The starting design was a 126-residue nanobody, modelled with all three CDR loops against a BON domain-containing protein from Micromonosporaceae, whose sequence here may represent a single domain. Nanobody residues were numbered sequentially, without an antibody numbering scheme.

Target sequence: MIIDQHVESELHQLLIEDERIAEQGIRVVRTEDGVSLVGEVESADRRDLICQVIAEAFPELPVHCNIGLTRVHEPQDVEEL

Starting design: EVQLVESGGGLVQAGDSLRLSCTASGRTSSPSIMAWFRQAPGKEREFVSVIRRYLGDTDYADSVRGRFSISADSAKNTVYLQMNSLKPEDTAVYYCAVVRYRRSLSNVRESDVYHWGQGTQVTVSS

Predicted starting complex, target first:
Amino acid sequence: MIIDQHVESELHQLLIEDERIAEQGIRVVRTEDGVSLVGEVESADRRDLICQVIAEAFPELPVHCNIGLTRVHEPQDVEEL
Amino acid sequence: EVQLVESGGGLVQAGDSLRLSCTASGRTSSPSIMAWFRQAPGKEREFVSVIRRYLGDTDYADSVRGRFSISADSAKNTVYLQMNSLKPEDTAVYYCAVVRYRRSLSNVRESDVYHWGQGTQVTVSS
């Protein structure tokens, strides 16, 4: 499947317009056969929601979910000194 | 999982207008390409119209071009089919559909449909 630049615009519009998502910091990167979502969110539940919404919105479009997690309250705060 | 719910069908007279709506529901549902198909009694299901919701481009079957208009409300995950100047030959069950990703909206066929609605009946009497 040949992926053109309009698919990036579609996905970006969805990411900012969908009230469940409303994420401005997720980038859409066109790949040879699909797209990759790149950025960081605050929880695994948010990441999974975003990637599932995108995959379901564009059936049969290959979507690589490369969204990382922001470490706002990571176990690294375990009070070791 | 997407669920498509059509509404707005009914019995009208030739020359009347009718507006169908289709709402996509589901925790993760936000379909990009949505279409209307229709099936008259004893005939195969045929393409009517398609829209790419986030870009706004559309296409129509020649038999309805100029009379029907497809539109979308992305805030509500809803697409509409405004049907004007209805004719008895427009009598059919109208189906909402989610179409798989494609570059072009031309020549959408049943094999391109990922998910179907249950359909709504439109009957146009003379």

CDR2 lay along the target's first helix, where the binder's R52 formed a salt bridge with target E10, and its Y54 and L55 covered the helix surface. CDR1 reached target R20 and the helix bearing E56 and A57, while CDR3 met the F58 to L61 loop and the N-terminus. All structures and changes in binding were computed, and none was confirmed by measurement. Each trial mutated the best design so far, called the template.

The first trial combined S32F and R100I and was predicted to impair binding severely. In the template, binder S32 hydrogen-bonded to target E10 and lay against A57 and F58, while binder R100 formed a salt bridge with target E60. The variant could not be placed reliably. Both mutations removed a polar partner of a glutamate, a plausible cost, although their effects could not be separated.

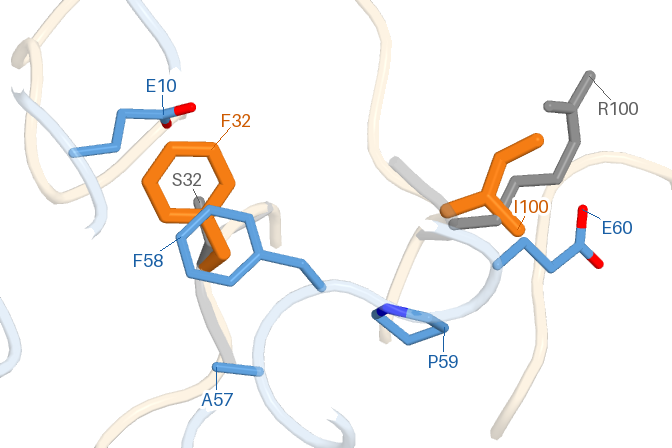
S32F and R100I laid onto the template's pose near target E10, F58 and E60, with old side chains gray, new ones orange and target residues blue. Dashes in these pictures mark polar contacts in a single prediction; the text counts only contacts that most of the models share.

S29R with Y54F was also predicted to impair binding greatly. The backbone of binder S29 had hydrogen-bonded to target R20, and binder Y54 had rested on target Q13 and L14. No dependable pose emerged. An arginine near R20 might have been repelled, but the lost tyrosine hydroxyl could also have contributed.

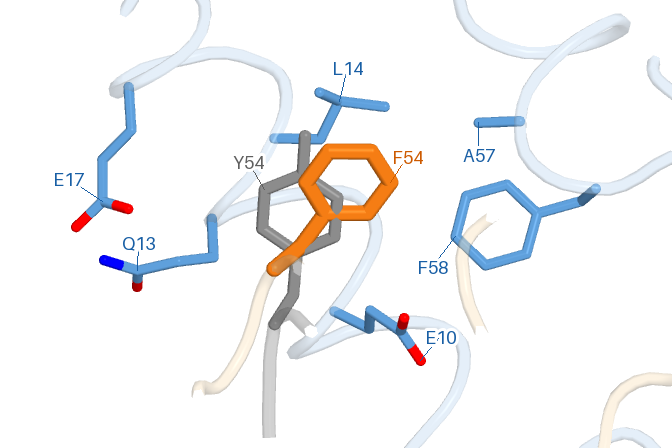
Y54F with target E10, Q13, L14 and E17.

The next trial, S30R with R102P, was predicted to improve binding. Binder S30 had only grazed the target, whereas the longer arginine formed salt bridges with target D18 and E19, despite the like charge of target R20 nearby. Position 102 made no persistent contact before or after. Elsewhere, the CDR1 backbone bonds to R20 disappeared, and binder R52 lost its salt bridge to E10 while gaining contact with target H6. The new charge pairing was the likelier source of the gain, though it was not tested alone. This variant became the template.

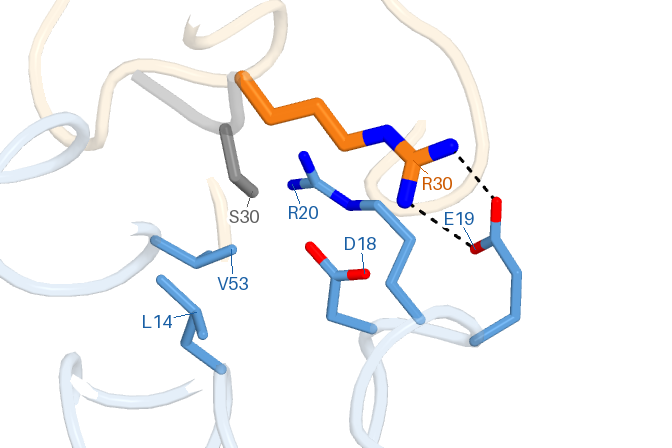
S30R with target D18, E19 and R20.

A large impairment of binding was predicted for R27Y with Y54L. Binder R27 had been only marginally in contact, but Y54 now lay across target E10, Q13, L14 and E17, with its backbone bonded to E10. The variant had no well-defined pose. Leucine perhaps could not cover the helix as the flat ring had, although the change at position 27 could not be excluded.

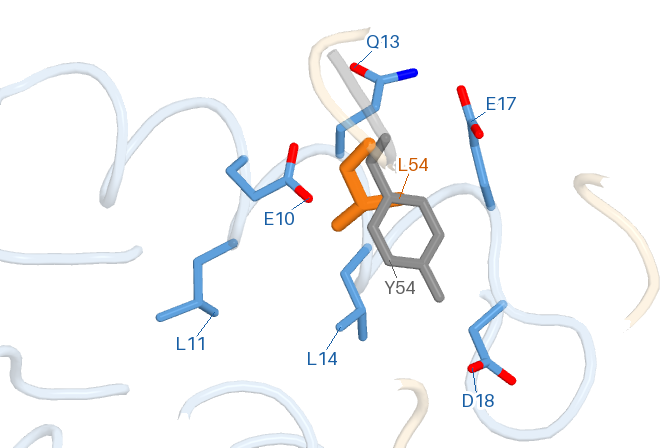
Y54L laid onto the template's pose beside target E10, Q13, L14 and E17.

V98A and Y114W together were predicted to impair binding. Both original binder residues had touched target P59, and Y114 had also reached E60. Alanine lost its contact, and tryptophan retained only P59, suggesting that the larger ring did not make up for the thinner cover over this loop.

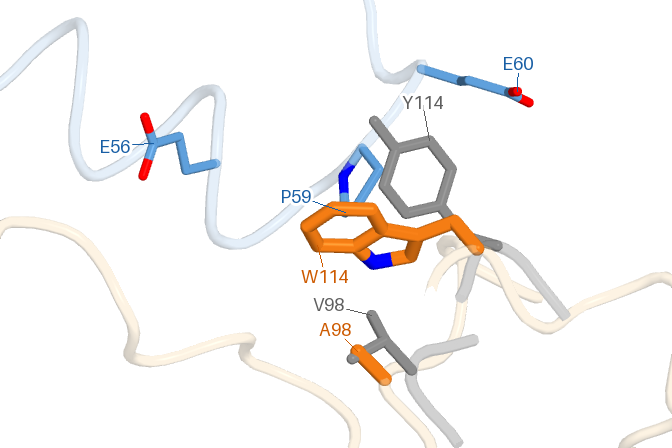
V98A and Y114W with target P59 and E60.

Pairing Y54W with Y114R was predicted to impair binding sharply. The binder's tyrosines had covered separate patches, Y54 the first helix and Y114 target P59 and E60. Tryptophan added bulk and arginine offered a possible partner for E60, but with no reliable pose the loss could not be assigned to either.

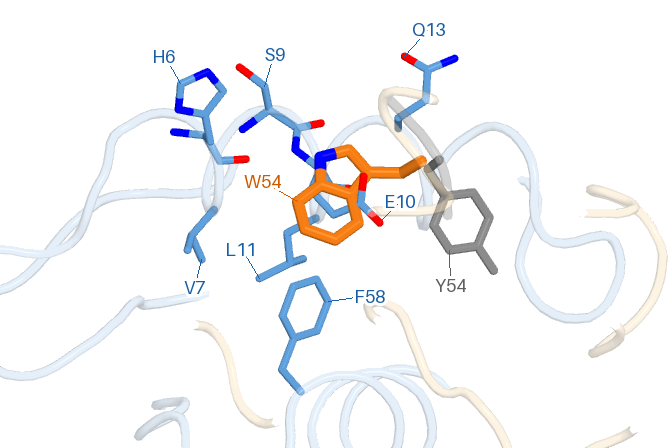
Y54W laid onto the template's pose near target S9, E10, L11 and Q13.

T28G, in CDR1, was predicted to leave binding essentially unchanged. The binder's threonine had leaned on target E56 and hydrogen-bonded to it through the backbone. Glycine kept the bond without the side-chain contact, which therefore seemed to add little. The template retained T28.

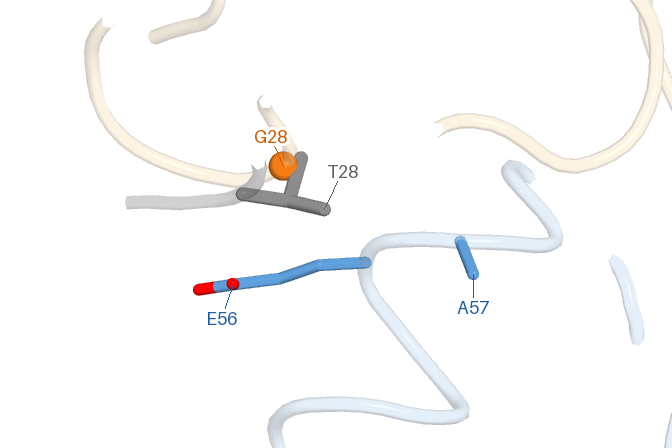
T28G with target E56 and A57.

For R52S with L55K, the prediction was a severe impairment of binding. Binder R52 had lain against target H6 and E10, and binder L55 against H6, S9 and E10. The variant found no convincing pose. Shortening one side chain and charging the other probably disrupted this packing, even though lysine might have seemed suited to an acidic helix.

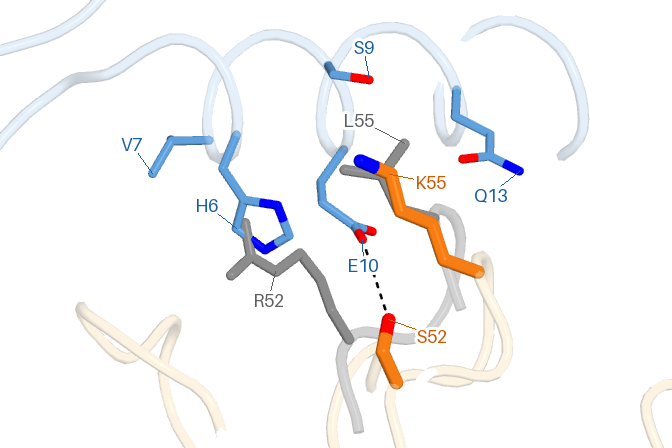
R52S and L55K with target H6, S9 and E10.

S106G made no appreciable difference to predicted binding and was not carried forward. Neither serine nor glycine at this CDR3 position held a lasting contact with the target.

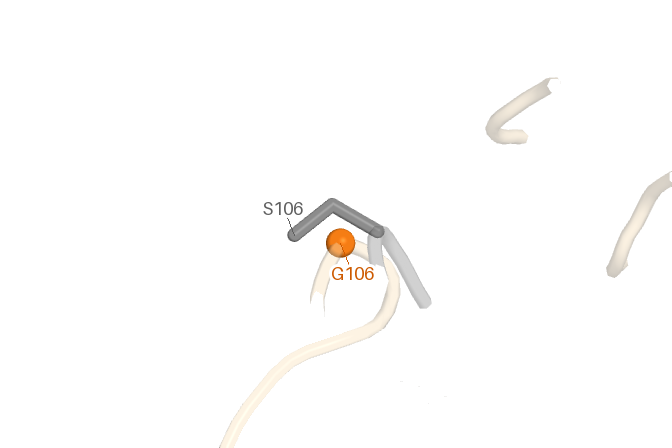
S106G, with no target residue close enough to be drawn.

Y54F, made alone, was predicted to impair binding. Phenylalanine preserved the backbone bond to target E10 and the packing on E10, Q13 and L14, but no longer reached E17. Binder R30 also lost its salt bridges to target D18 and E19. The hydroxyl thus appeared to extend the contact along the helix and perhaps to help position neighbouring CDR1.

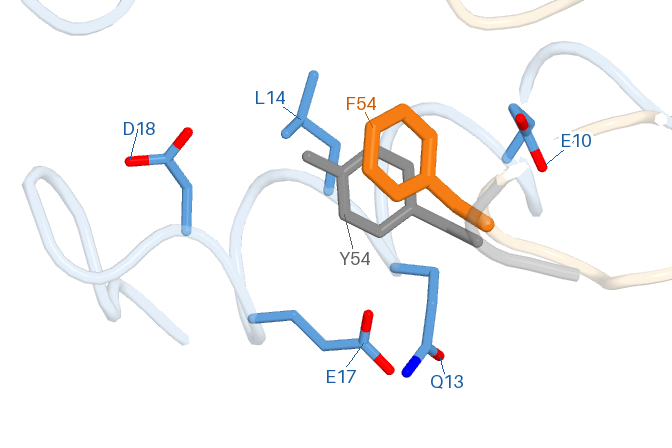
Y54F with target Q13, L14, E17 and D18.

Binding was predicted to be greatly impaired by R100S with Y114G. Binder R100 had paired with target E60, and binder Y114 had covered P59 and E60. No trustworthy pose remained, consistent with stripping both charge pairing and aromatic cover from the same target loop.

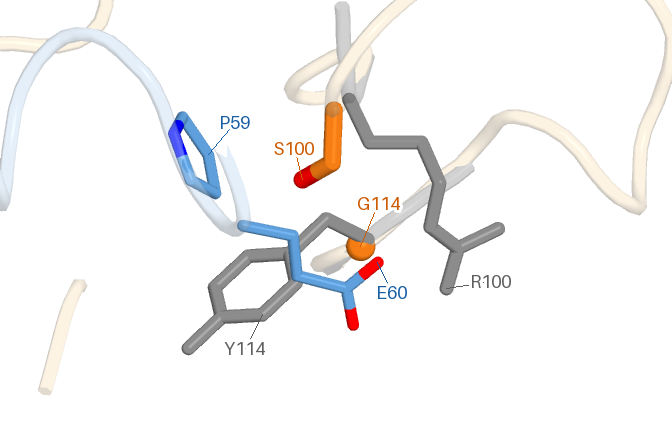
R100S and Y114G laid onto the template's pose beside target P59 and E60.

L105D with S106D was predicted to improve binding. Neither binder position touched the target consistently, before or after, although binder R27 gained a salt bridge to target E56. The contacts did not explain how the aspartates helped; an effect on the shape of the arginine-rich CDR3 was one possibility. Both entered the template.

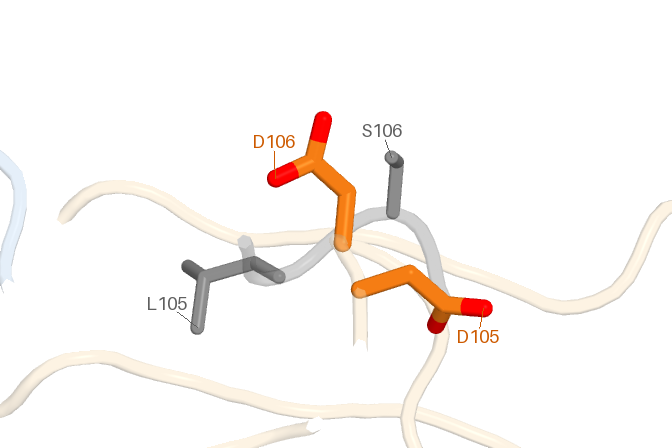
L105D and S106D, with the old binder laid onto the new pose and no target residue close enough to be drawn.

The single mutation P102K was predicted to improve binding substantially. In the current template the binder's proline touched target I3, and lysine did the same, so the differences lay elsewhere. Binder I33 gained packing on target F58, and binder R52 and D59 gained hydrogen bonds to the backbone of target Q5 and M1, respectively, while binder Y101 lost contact with target V7. Releasing proline's backbone constraint may have let the loops settle around the N-terminus, and a positive charge may have suited the acidic target. K102 was carried forward.

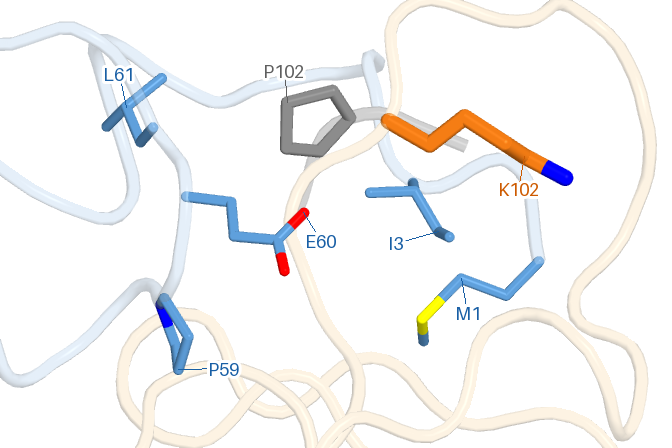
P102K with target M1, I3 and E60.

D106W was predicted to impair binding markedly. The binder's aspartate had skirted target M1, I2 and I3, whereas tryptophan packed directly on M1. Binder I33 meanwhile lost target F58, R52 its bond to target Q5, and V99 its contact with target I3. The bulky ring probably displaced the N-terminal segment, costing more contact than it added.

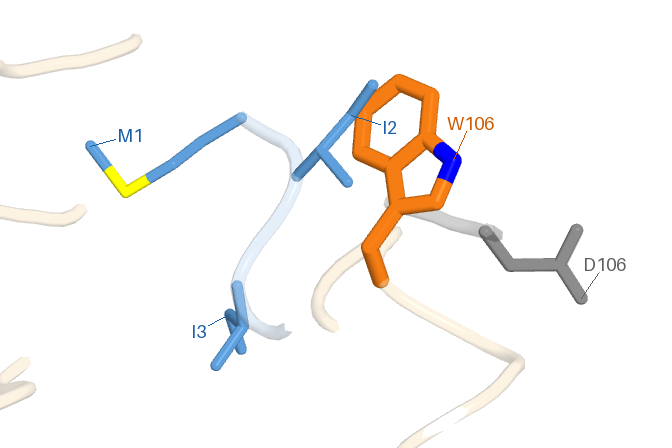
D106W beside target M1, I2 and I3, with the old binder laid onto the new pose.

Combining V50I with D106S was predicted to impair binding. Isoleucine touched target M1 as valine had, and serine only brushed it. Binder D57 and Y101 gained contacts with target M1 and V7, but binder I33, R52 and V98 lost theirs with target F58, H6 and P59. Either the added methyl group or the missing charge could have shifted the fit.

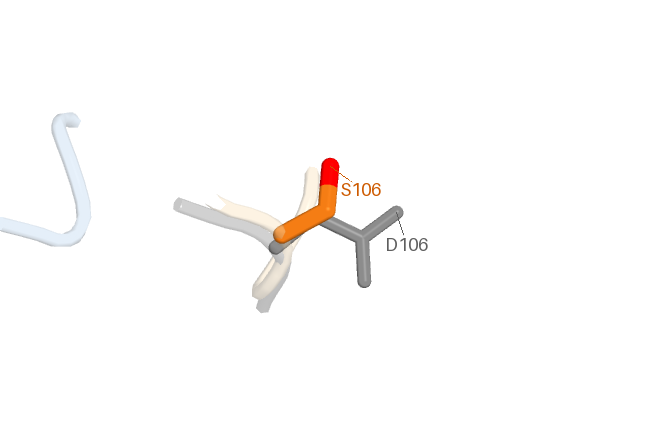
D106S, with no target residue close enough to be drawn.

A large impairment of predicted binding followed from Y101H. The binder's tyrosine had hydrogen-bonded to target D4 and R30, packed on D4, F58 and E60 to P62, and paired its backbone with target P59. Histidine touched only target V7 and L61, and binder S32, I33 and V98 also lost packing. The smaller ring apparently could neither fill the site nor reach its polar partners.

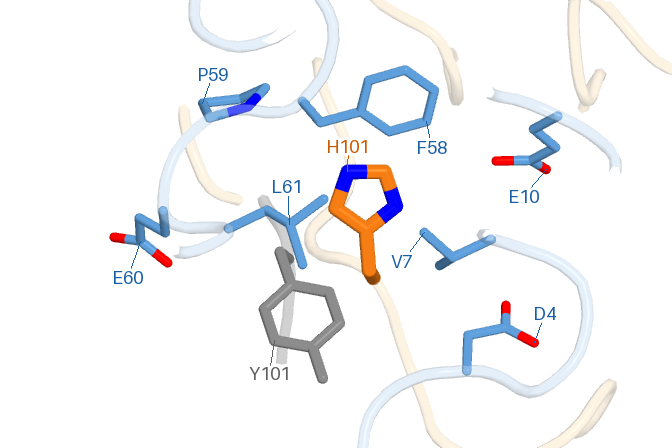
Y101H with target D4, V7, F58, P59 and L61.

R27L together with D112I was predicted to impair binding heavily. Binder R27 had rested on target E56 and binder D112 on target I3. Although isoleucine might have seemed a better match for I3, the variant could not be positioned with confidence, leaving the cause unresolved.

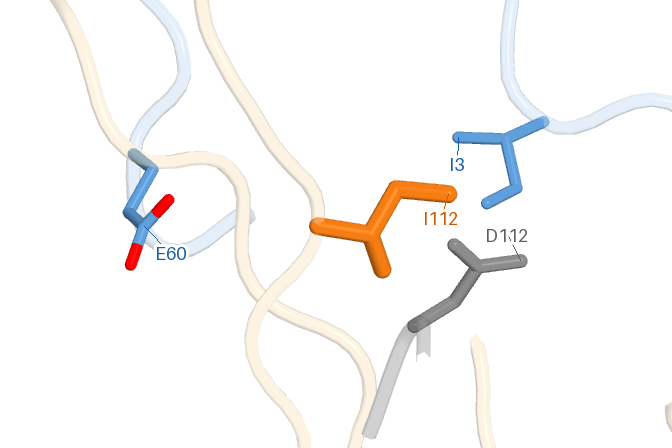
D112I laid onto the template's pose near target I3 and E60.

The best design overall was the template established by P102K. It differed from the start by S30R, R102K, L105D and S106D, had a confidently modelled interface, and was predicted to bind much better.

Final design: EVQLVESGGGLVQAGDSLRLSCTASGRTSRPSIMAWFRQAPGKEREFVSVIRRYLGDTDYADSVRGRFSISADSAKNTVYLQMNSLKPEDTAVYYCAVVRYKRSDDNVRESDVYHWGQGTQVTVSS

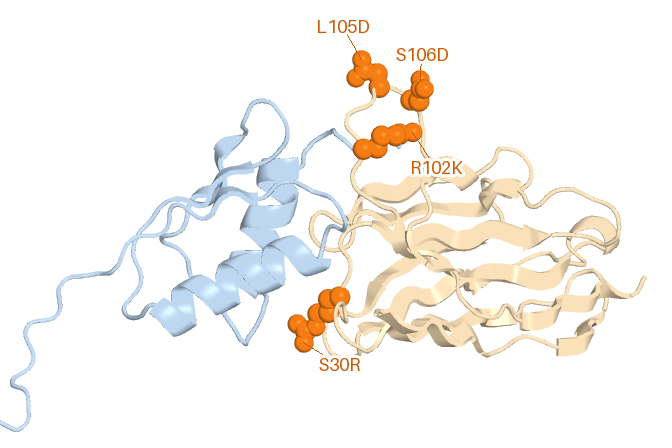
The final complex, with the target pale blue, the binder pale orange and side chains that differ from the start as orange spheres.

The predictions favored a binder that held the target's first helix, its F58 to P62 loop and its N-terminus together. Single mutations gave the clearest guidance: tyrosine at binder position 101 to span the loop and reach target D4 and R30, tyrosine at 54 to cover the helix as far as E17, and lysine over proline at 102. Paired mutations, less conclusively, favored arginines at binder positions 30 and 100 facing target D18, E19 and E60, a small polar S32 and the longer R52 and L55 around target E10, V98 and Y114 over target P59, and aspartates at 105 and 106. The side chain of binder T28 appeared dispensable. The changes to avoid were replacing the interface tyrosines, even with other aromatics, adding bulk at 106 beside the target's N-terminus, and, more tentatively, trading polar or charged interface residues for hydrophobic ones.